Scientist: The target is the [ribosomal protein bS18]-alanine N-acetyltransferase from Clostridia: MNVQIRIMNENDAVEVAKISILSFSSPWSTESYIQEIKNPVALYLVAVINNNIVGFIGTWNVLDESHITNVAVHPDFRKQKIGSLLLENLINTCEKQHNTSSFDLEVRANNIPAQKLYSKFGFKNNGIRKGYYTDNKEDAILMCR

The starting design, our first parent sequence, is a 63-residue minibinder: SKQEALIELFLAILKEITENPSKLDESYFKEARRQMLEVAEEEDAELYFSLAKQWYEFRKLRQ

Structure prediction before any mutation:
């Protein structure tokens, strides 16, 4: 199966929002993703298989710092290393085009698969914010690279 | 243009948040919002102000 990684555009927002609904307890709307495309510091990538969006990753680049805002892979396409391809491509793009020197993010304490993915790419635990996620009061693990 | 002025102000605010977060208080953000409303339509200014506040929240996680 061939996975293409490319920059998200406005026509992708509906499919991205559908994946967000499947992945997050407080998903963003289609309009929210359209606004992210217009955000001058945001960079969003999509993963595409057979013209269907199967995952996405987003970040905000300010100065030489990059804060990863969300990562999701459609449930039917998980365990095919799509998350790794998205993260690898994002890191490379930020380093080459934005001179990024550091990356950070927050992730649910119980989302062990995501934490393992980030650790594979050199992210390390950089703190905990207790009760960060409002839906279930789950702690956030702060990770940085 | 109005859009260019708003973006320049937005980037300057994000830089300040990144470099000097401890000096930022309610009065700073009130003035930032006022400046954005001065150079842009309310809808655009409110959007960029909300984005700046979101960056501030991300940055506070690292404090």
């Amino acid at each position: 199966m061939n996975v293409q990684i490319r920059i998200m555009n406005e026509n992708d927002a509906v499919e991205v929002a559908k994946i967000s609904i499947l992945s997050f307890s407080s998903p963003w709307s289609t309009e929210s993703y359209i606004q992210e495309i217009k955000n001058p510091v945001a960079l969003y990538l999509v993963a595409v298989i057979n013209n269907n969006i199967v995952g996405f990753i987003g970040t905000w680049n300010v100065l030489d710092e990059s804060h990863i805002t969300n990562v999701a892979v459609h449930p039917d396409f998980r365990k095919q290393k799509i998350g790794s391809l998205l993260l690898e491509n994002l890191i490379n793009t930020c380093e080459k085009q934005h001179n990024t020197s550091s990356f950070d993010l927050e992730v649910r304490a119980n989302n062990i698969p995501a934490q393992k993915l980030y650790s594979k790419f050199g992210f390390k635990n950089n703190g905990i914010r207790k009760g960060y996620y409002t839906d279930n009061k789950e702690d956030a693990i702060l990770m940085c690279r | 243009s109005k859009q260019e002025a708003l973006i320049e102000l937005f980037l300057a605010i994000l830089k300040e948040i990144t470099e000097n977060p401890s000096k930022l208080d309610e009065s700073y953000f009130k003035e930032a919002r006022r400046q954005m409303l001065e150079v842009a339509e309310e809808e655009d200014a409110e959007l960029y102000f909300s984005l700046a506040k979101q960056w501030y929240e991300f940055r506070k996680l690292r404090q």

Where do the two meet?

Colleague: Binder helix 1 lies against target Pro40, Val41, Val62 and Leu63, a mostly loop-borne nonpolar patch. Helix 3 crosses the target's strand residues Trp60, His67 and Thr69 and reaches its charged Asp104, Glu106 and Arg129. These structures are models, so every effect on binding is a prediction rather than a measurement.

Scientist: What does R62K do in helix 3?

Colleague: Binder Arg62 hydrogen-bonds to target His67 and forms a salt bridge with Asp104. With lysine, computed binding is essentially unchanged, so arginine stays. Lysine loses the hydrogen bond but pairs with both Glu65 and Asp104 of the target, suggesting that either positive side chain suits this acidic spot.

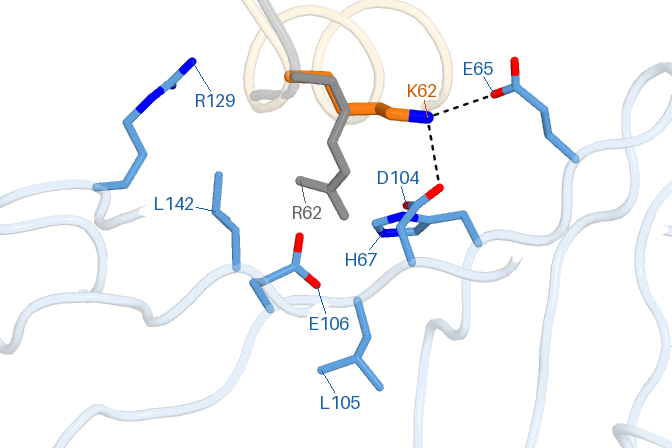
R62K is shown with the old side chain in gray, the new one in orange and target residues, including Glu65, His67 and Asp104, in blue. Only one of the repeated predictions is pictured each time, with dashes for its possible hydrogen bonds; some don't hold up in repeat predictions, and the text doesn't count them.

Scientist: And L14W, in helix 1?

Colleague: Binder Leu14 rests against target Val41 and Val62. The design scores far below the parent sequence and has no reliable placement on the target. Tryptophan is probably too bulky for the space beside those valines.

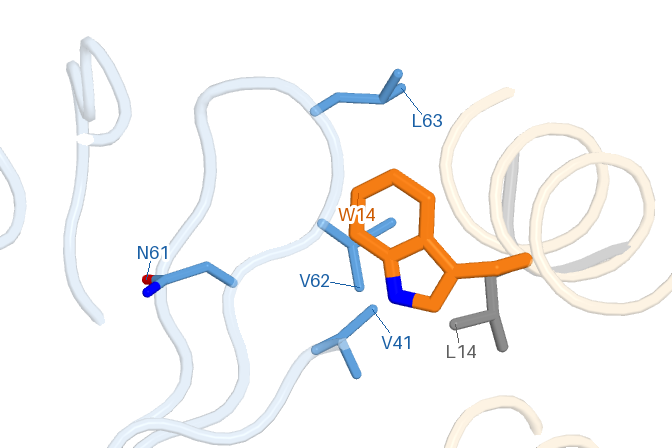
L14W is overlaid on the parent's pose, near target Val41, Val62 and Leu63.

Scientist: What about W55F?

Colleague: Trp55, on binder helix 3, touches target Trp60, Val62 and His67. Computed binding goes down sharply, and the binder's position becomes uncertain. An aromatic ring alone seems insufficient, perhaps because phenylalanine cannot span the same strand surface.

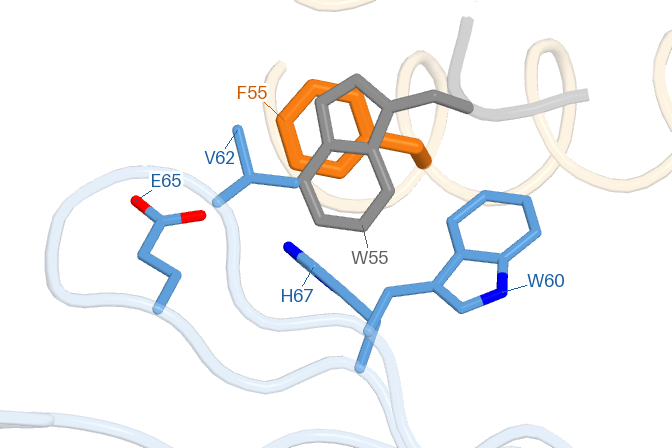
W55F appears with target Trp60, Val62, Glu65 and His67.

Scientist: How does Y48Q fare?

Colleague: Binder Tyr48, earlier in helix 3, lies against Pro40 in a target loop. This design falls far below the parent sequence, with no dependable pose. Aromatic rings often stack well on proline, and glutamine may lack the flat face that this contact needs.

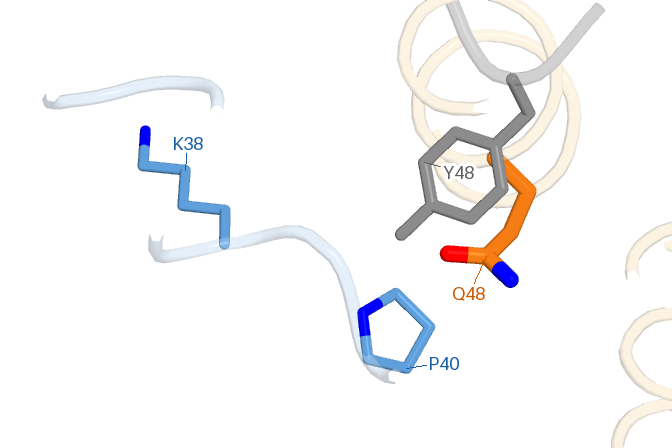
Y48Q is shown beside target Lys38 and Pro40.

Scientist: What happens with F58E?

Colleague: Phe58 in binder helix 3 covers target Trp60, His67 and Thr69. Computed binding drops steeply, and no convincing arrangement emerges. The substitution likely trades ring packing for a charge that is costly to shield from water.

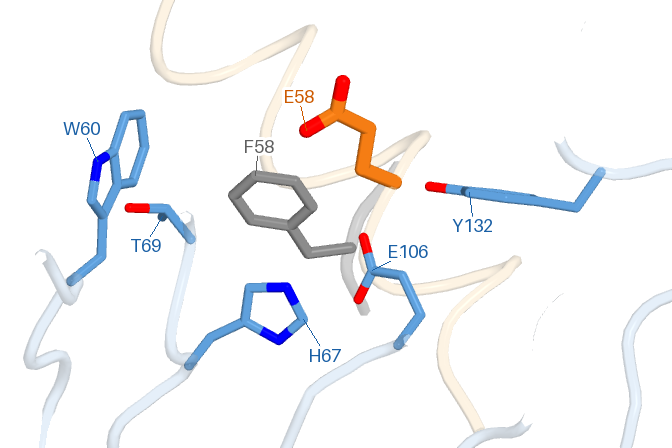
F58E is placed on the parent's pose, with target Trp60, His67 and Thr69.

Scientist: And Y48I?

Colleague: This replaces the binder tyrosine on target Pro40 with a branched, nonpolar side chain. It scores far below the parent sequence, and its contacts cannot be assigned with confidence. Hydrophobicity alone apparently does not replace the ring.

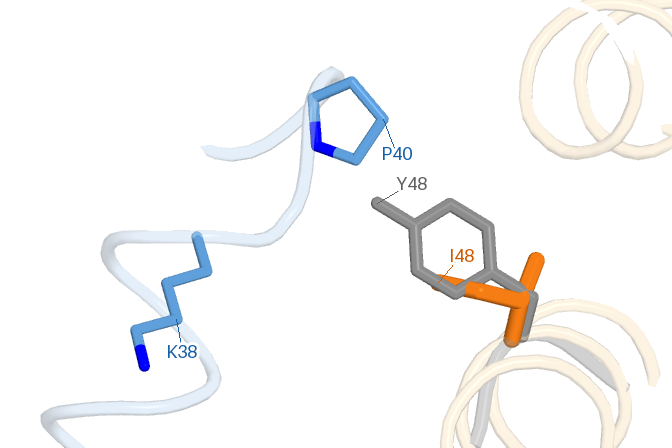
Y48I is superimposed on the parent's pose, near target Lys38 and Pro40.

Scientist: What does F58W do?

Colleague: It enlarges the binder ring that meets target Trp60, His67 and Thr69. Computed binding goes up substantially, and this design becomes the parent sequence. Trp58 touches the same residues, while binder Arg62 gains a contact with target Leu142. The broader indole probably covers the strand surface more completely.

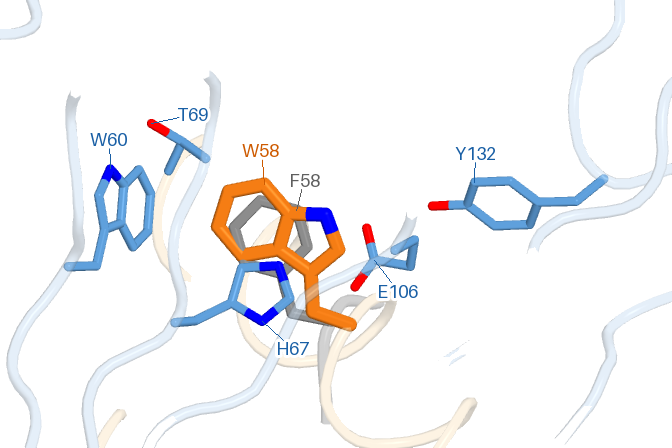
F58W is shown among target Trp60, His67, Thr69, Glu106 and Tyr132.

Scientist: With Trp58 in place, what about L51S?

Colleague: Leu51, on binder helix 3, leans on target Trp60. The design scores below the parent sequence. Serine still reaches Trp60, but binder Arg62 loses its contact with target Leu142. A small polar side chain presumably offers the target's ring less surface to pack against.

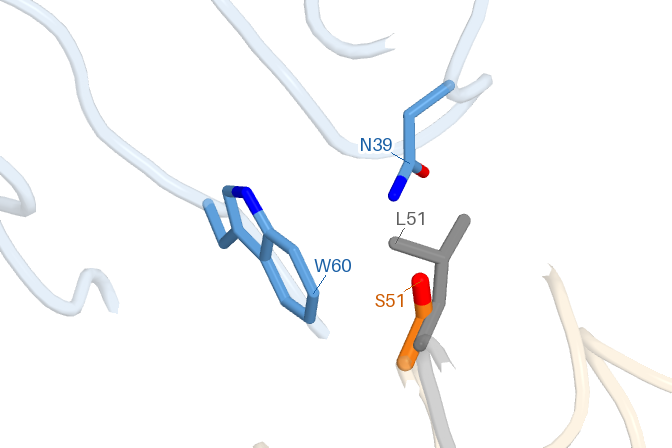
L51S appears beside target Asn39 and Trp60.

Scientist: And R59A, further along that helix?

Colleague: In the current parent sequence, binder Arg59 forms a salt bridge with target Glu65. Computed binding holds about level, and the substitution is not kept. Alanine makes no consistent target contact, and binder Arg62 comes away from target Leu142. The bridge seems to add little, as is common for charge pairs exposed to water.

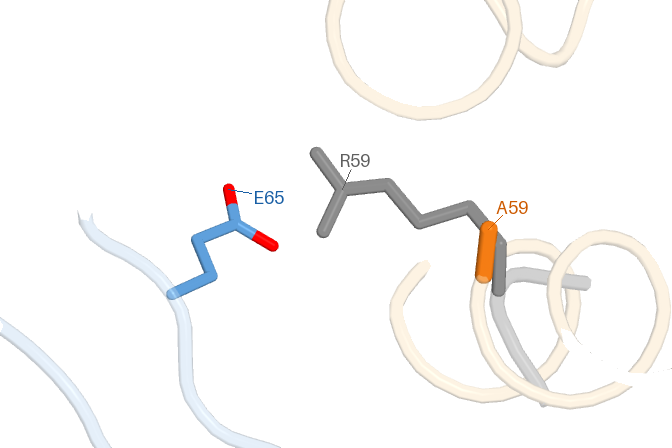
R59A is shown with target Glu65.

Scientist: How about I7L, in helix 1?

Colleague: Binder Ile7 touches target Pro40. The two designs score about alike, so isoleucine remains. Leucine keeps the proline contact, suggesting that either shape fits. The contact between binder Arg62 and target Leu142 disappears here too, apparently at little cost.

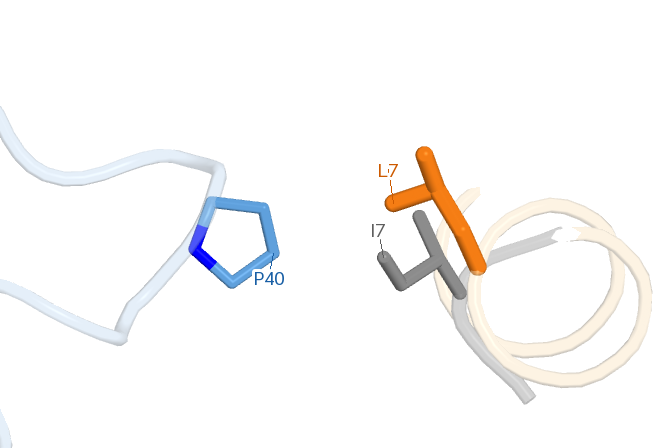
I7L is drawn next to target Pro40.

Scientist: What follows from W58N?

Colleague: It swaps the binder indole on target Trp60, His67 and Thr69 for a small amide. Computed binding goes down a long way. The binder adopts a different pose, in which Asn58 has no lasting target contact. Together with the glutamate result, this suggests that a large ring here helps hold the binder in place.

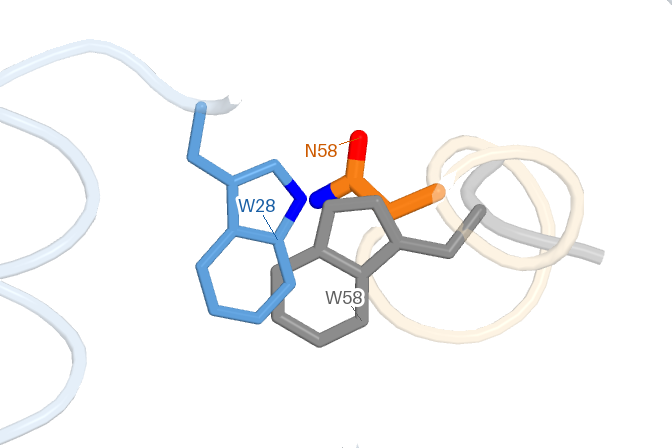
W58N is shown near target Trp28, with the old binder laid onto the new pose.

Scientist: And Y48V?

Colleague: Binder Tyr48 still sits on target Pro40. With valine, the design scores far below the parent sequence and lacks a trustworthy pose. Valine is short and less favorable in a helix, and either property could contribute.

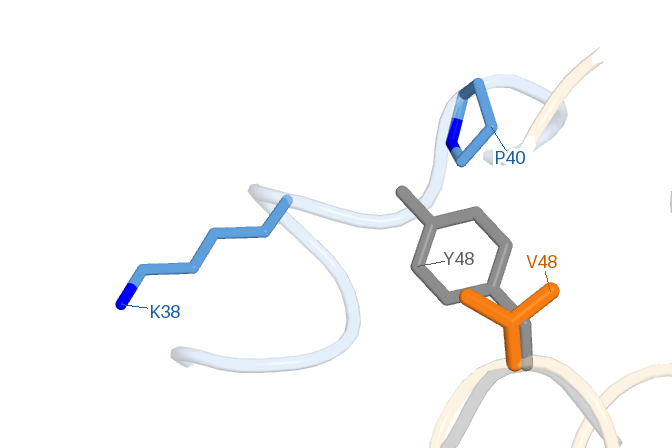
Y48V is overlaid on the parent's pose, beside target Lys38 and Pro40.

Scientist: What does Y48I do now that the binder carries Trp58?

Colleague: It removes the same tyrosine from target Pro40. Computed binding again falls heavily, leaving the placement unresolved. The gain at binder position 58 does not appear to make up for losing the ring at 48.

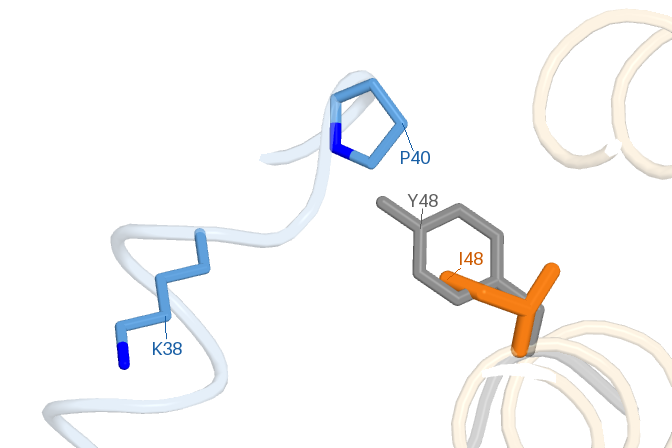
Y48I is laid onto the parent's pose, with target Lys38 and Pro40.

Scientist: What about K15V?

Colleague: Lys15 in binder helix 1 lies against target Leu63. There is no appreciable change in computed binding, and lysine stays. Valine also touches Leu63, while binder Phe10 loses contact with target Val41. The leucine probably needs only some hydrocarbon to rest on, which both side chains supply.

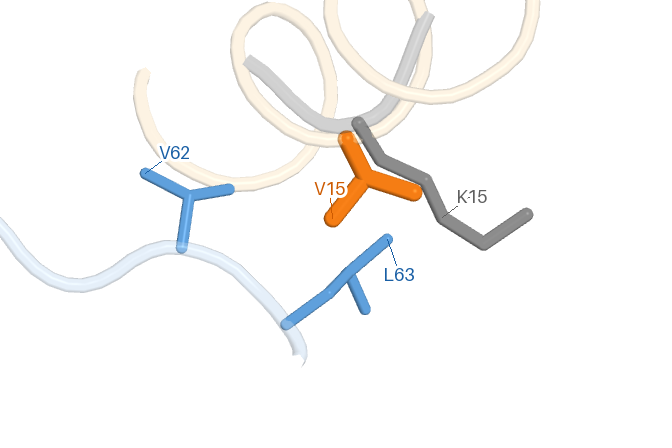
K15V appears with target Val62 and Leu63.

Scientist: How does W55R fare?

Colleague: Binder Trp55 spans target Trp60, Val62 and His67. Arginine scores far below it, and the model settles on no clear pose. Although target Glu65 is nearby, a flexible cation seems no more able than phenylalanine to reproduce the indole's broad packing.

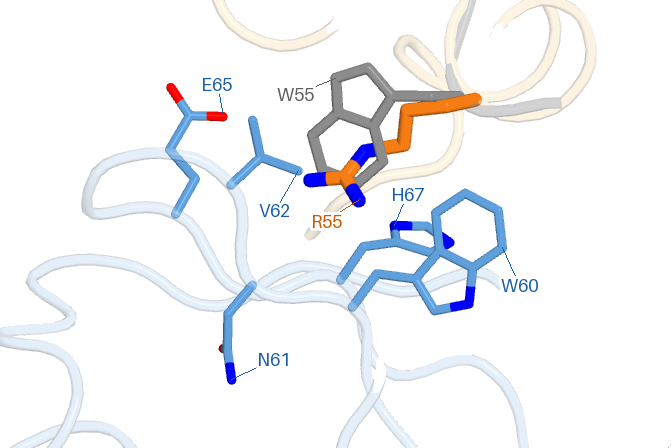
W55R is set on the parent's pose, among target Trp60, Val62, Glu65 and His67.

Scientist: And its neighbor, with Q54W?

Colleague: Binder Gln54 contacts target Trp60. Computed binding goes down sharply. With no reliable pose, contacts cannot explain the loss, though a large ring may crowd this part of the interface.

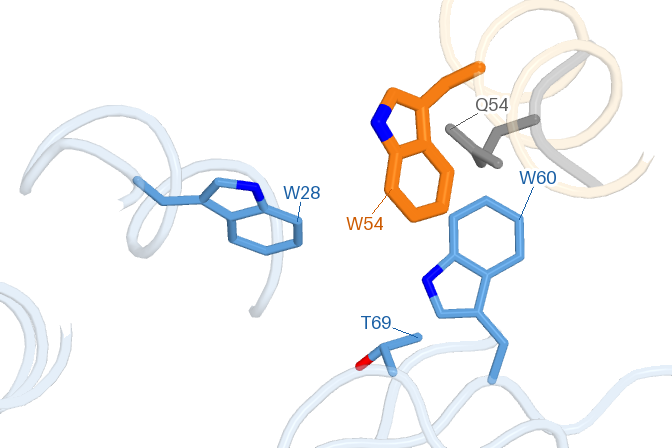
Q54W is shown with target Trp28, Trp60 and Thr69.

Scientist: What happens with L51W?

Colleague: Binder Leu51 touches only target Trp60 in the parent sequence. This design scores above it and becomes the new parent sequence, retaining Trp58. Trp51 reaches target Asn39 as well as Trp60. Binder Leu47 gains contact with target Gln35 and binder Trp55 with target Glu65, while binder Phe10 loses target Val41. The order of serine, leucine and tryptophan suggests that more packing surface helps here.

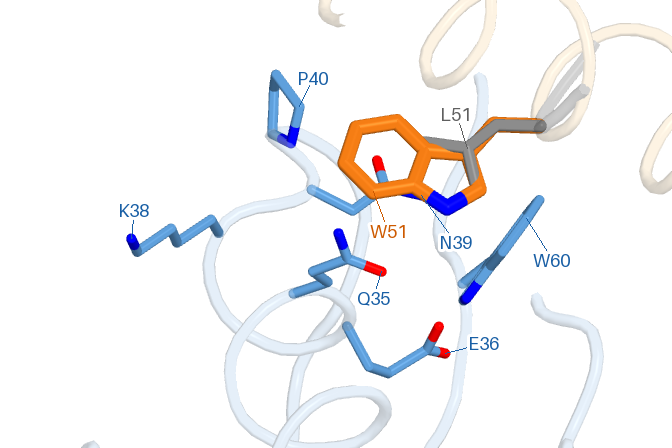
L51W is drawn with target residues including Gln35, Asn39, Pro40 and Trp60.

Scientist: And L14H?

Colleague: Binder Leu14 still meets target Val41 and Val62. Computed binding goes down, so leucine stays. Histidine keeps only the Val62 contact, although binder Phe10 regains target Val41. Given the tryptophan result too, these valines seem to prefer a moderately sized aliphatic partner to a ring.

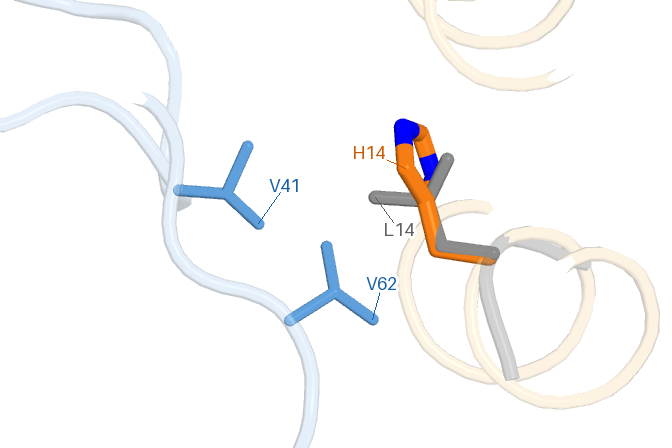
L14H appears beside target Val41 and Val62.

Scientist: Which design is best overall?

Colleague: The one carrying L51W/F58W, which scores far above the start and has a confidently predicted interface: SKQEALIELFLAILKEITENPSKLDESYFKEARRQMLEVAEEEDAELYFSWAKQWYEWRKLRQ

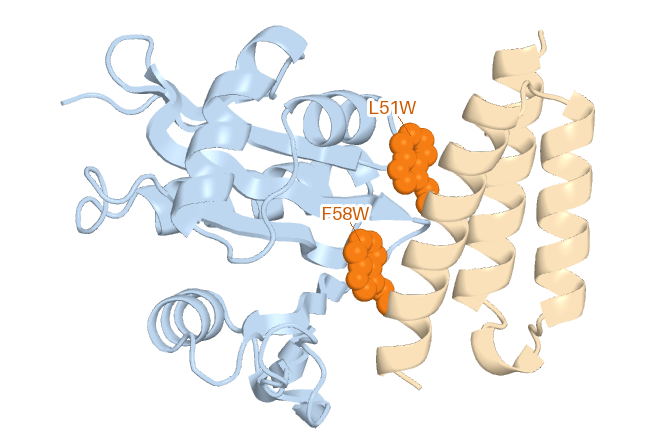
The whole complex shows the target in pale blue, the binder in pale orange and the L51W/F58W side chains as orange spheres.

Scientist: So what does this target want from a binder?

Colleague: The predictions favor a broad aromatic face on binder helix 3. Trp51, Trp55 and Trp58 all meet target Trp60, and the latter two also cover target His67, to which Trp58 hydrogen-bonds in the final model. Binder Tyr48 on target Pro40 is favored over every replacement tried. On helix 1, the preference is for leucine at 14, against target Val41 and Val62.

Other binder positions look more forgiving. Computed binding changes little with leucine at 7, valine at 15, alanine at 59 or lysine at 62, where a positive charge still faces target Asp104.

The predictions argue against smaller or charged replacements for the aromatic residues, serine at 51, and histidine or tryptophan at 14. They also disfavor adding bulk indiscriminately: tryptophan raises computed binding at 51 and 58 but greatly lowers it at 54, even though all three positions face target Trp60.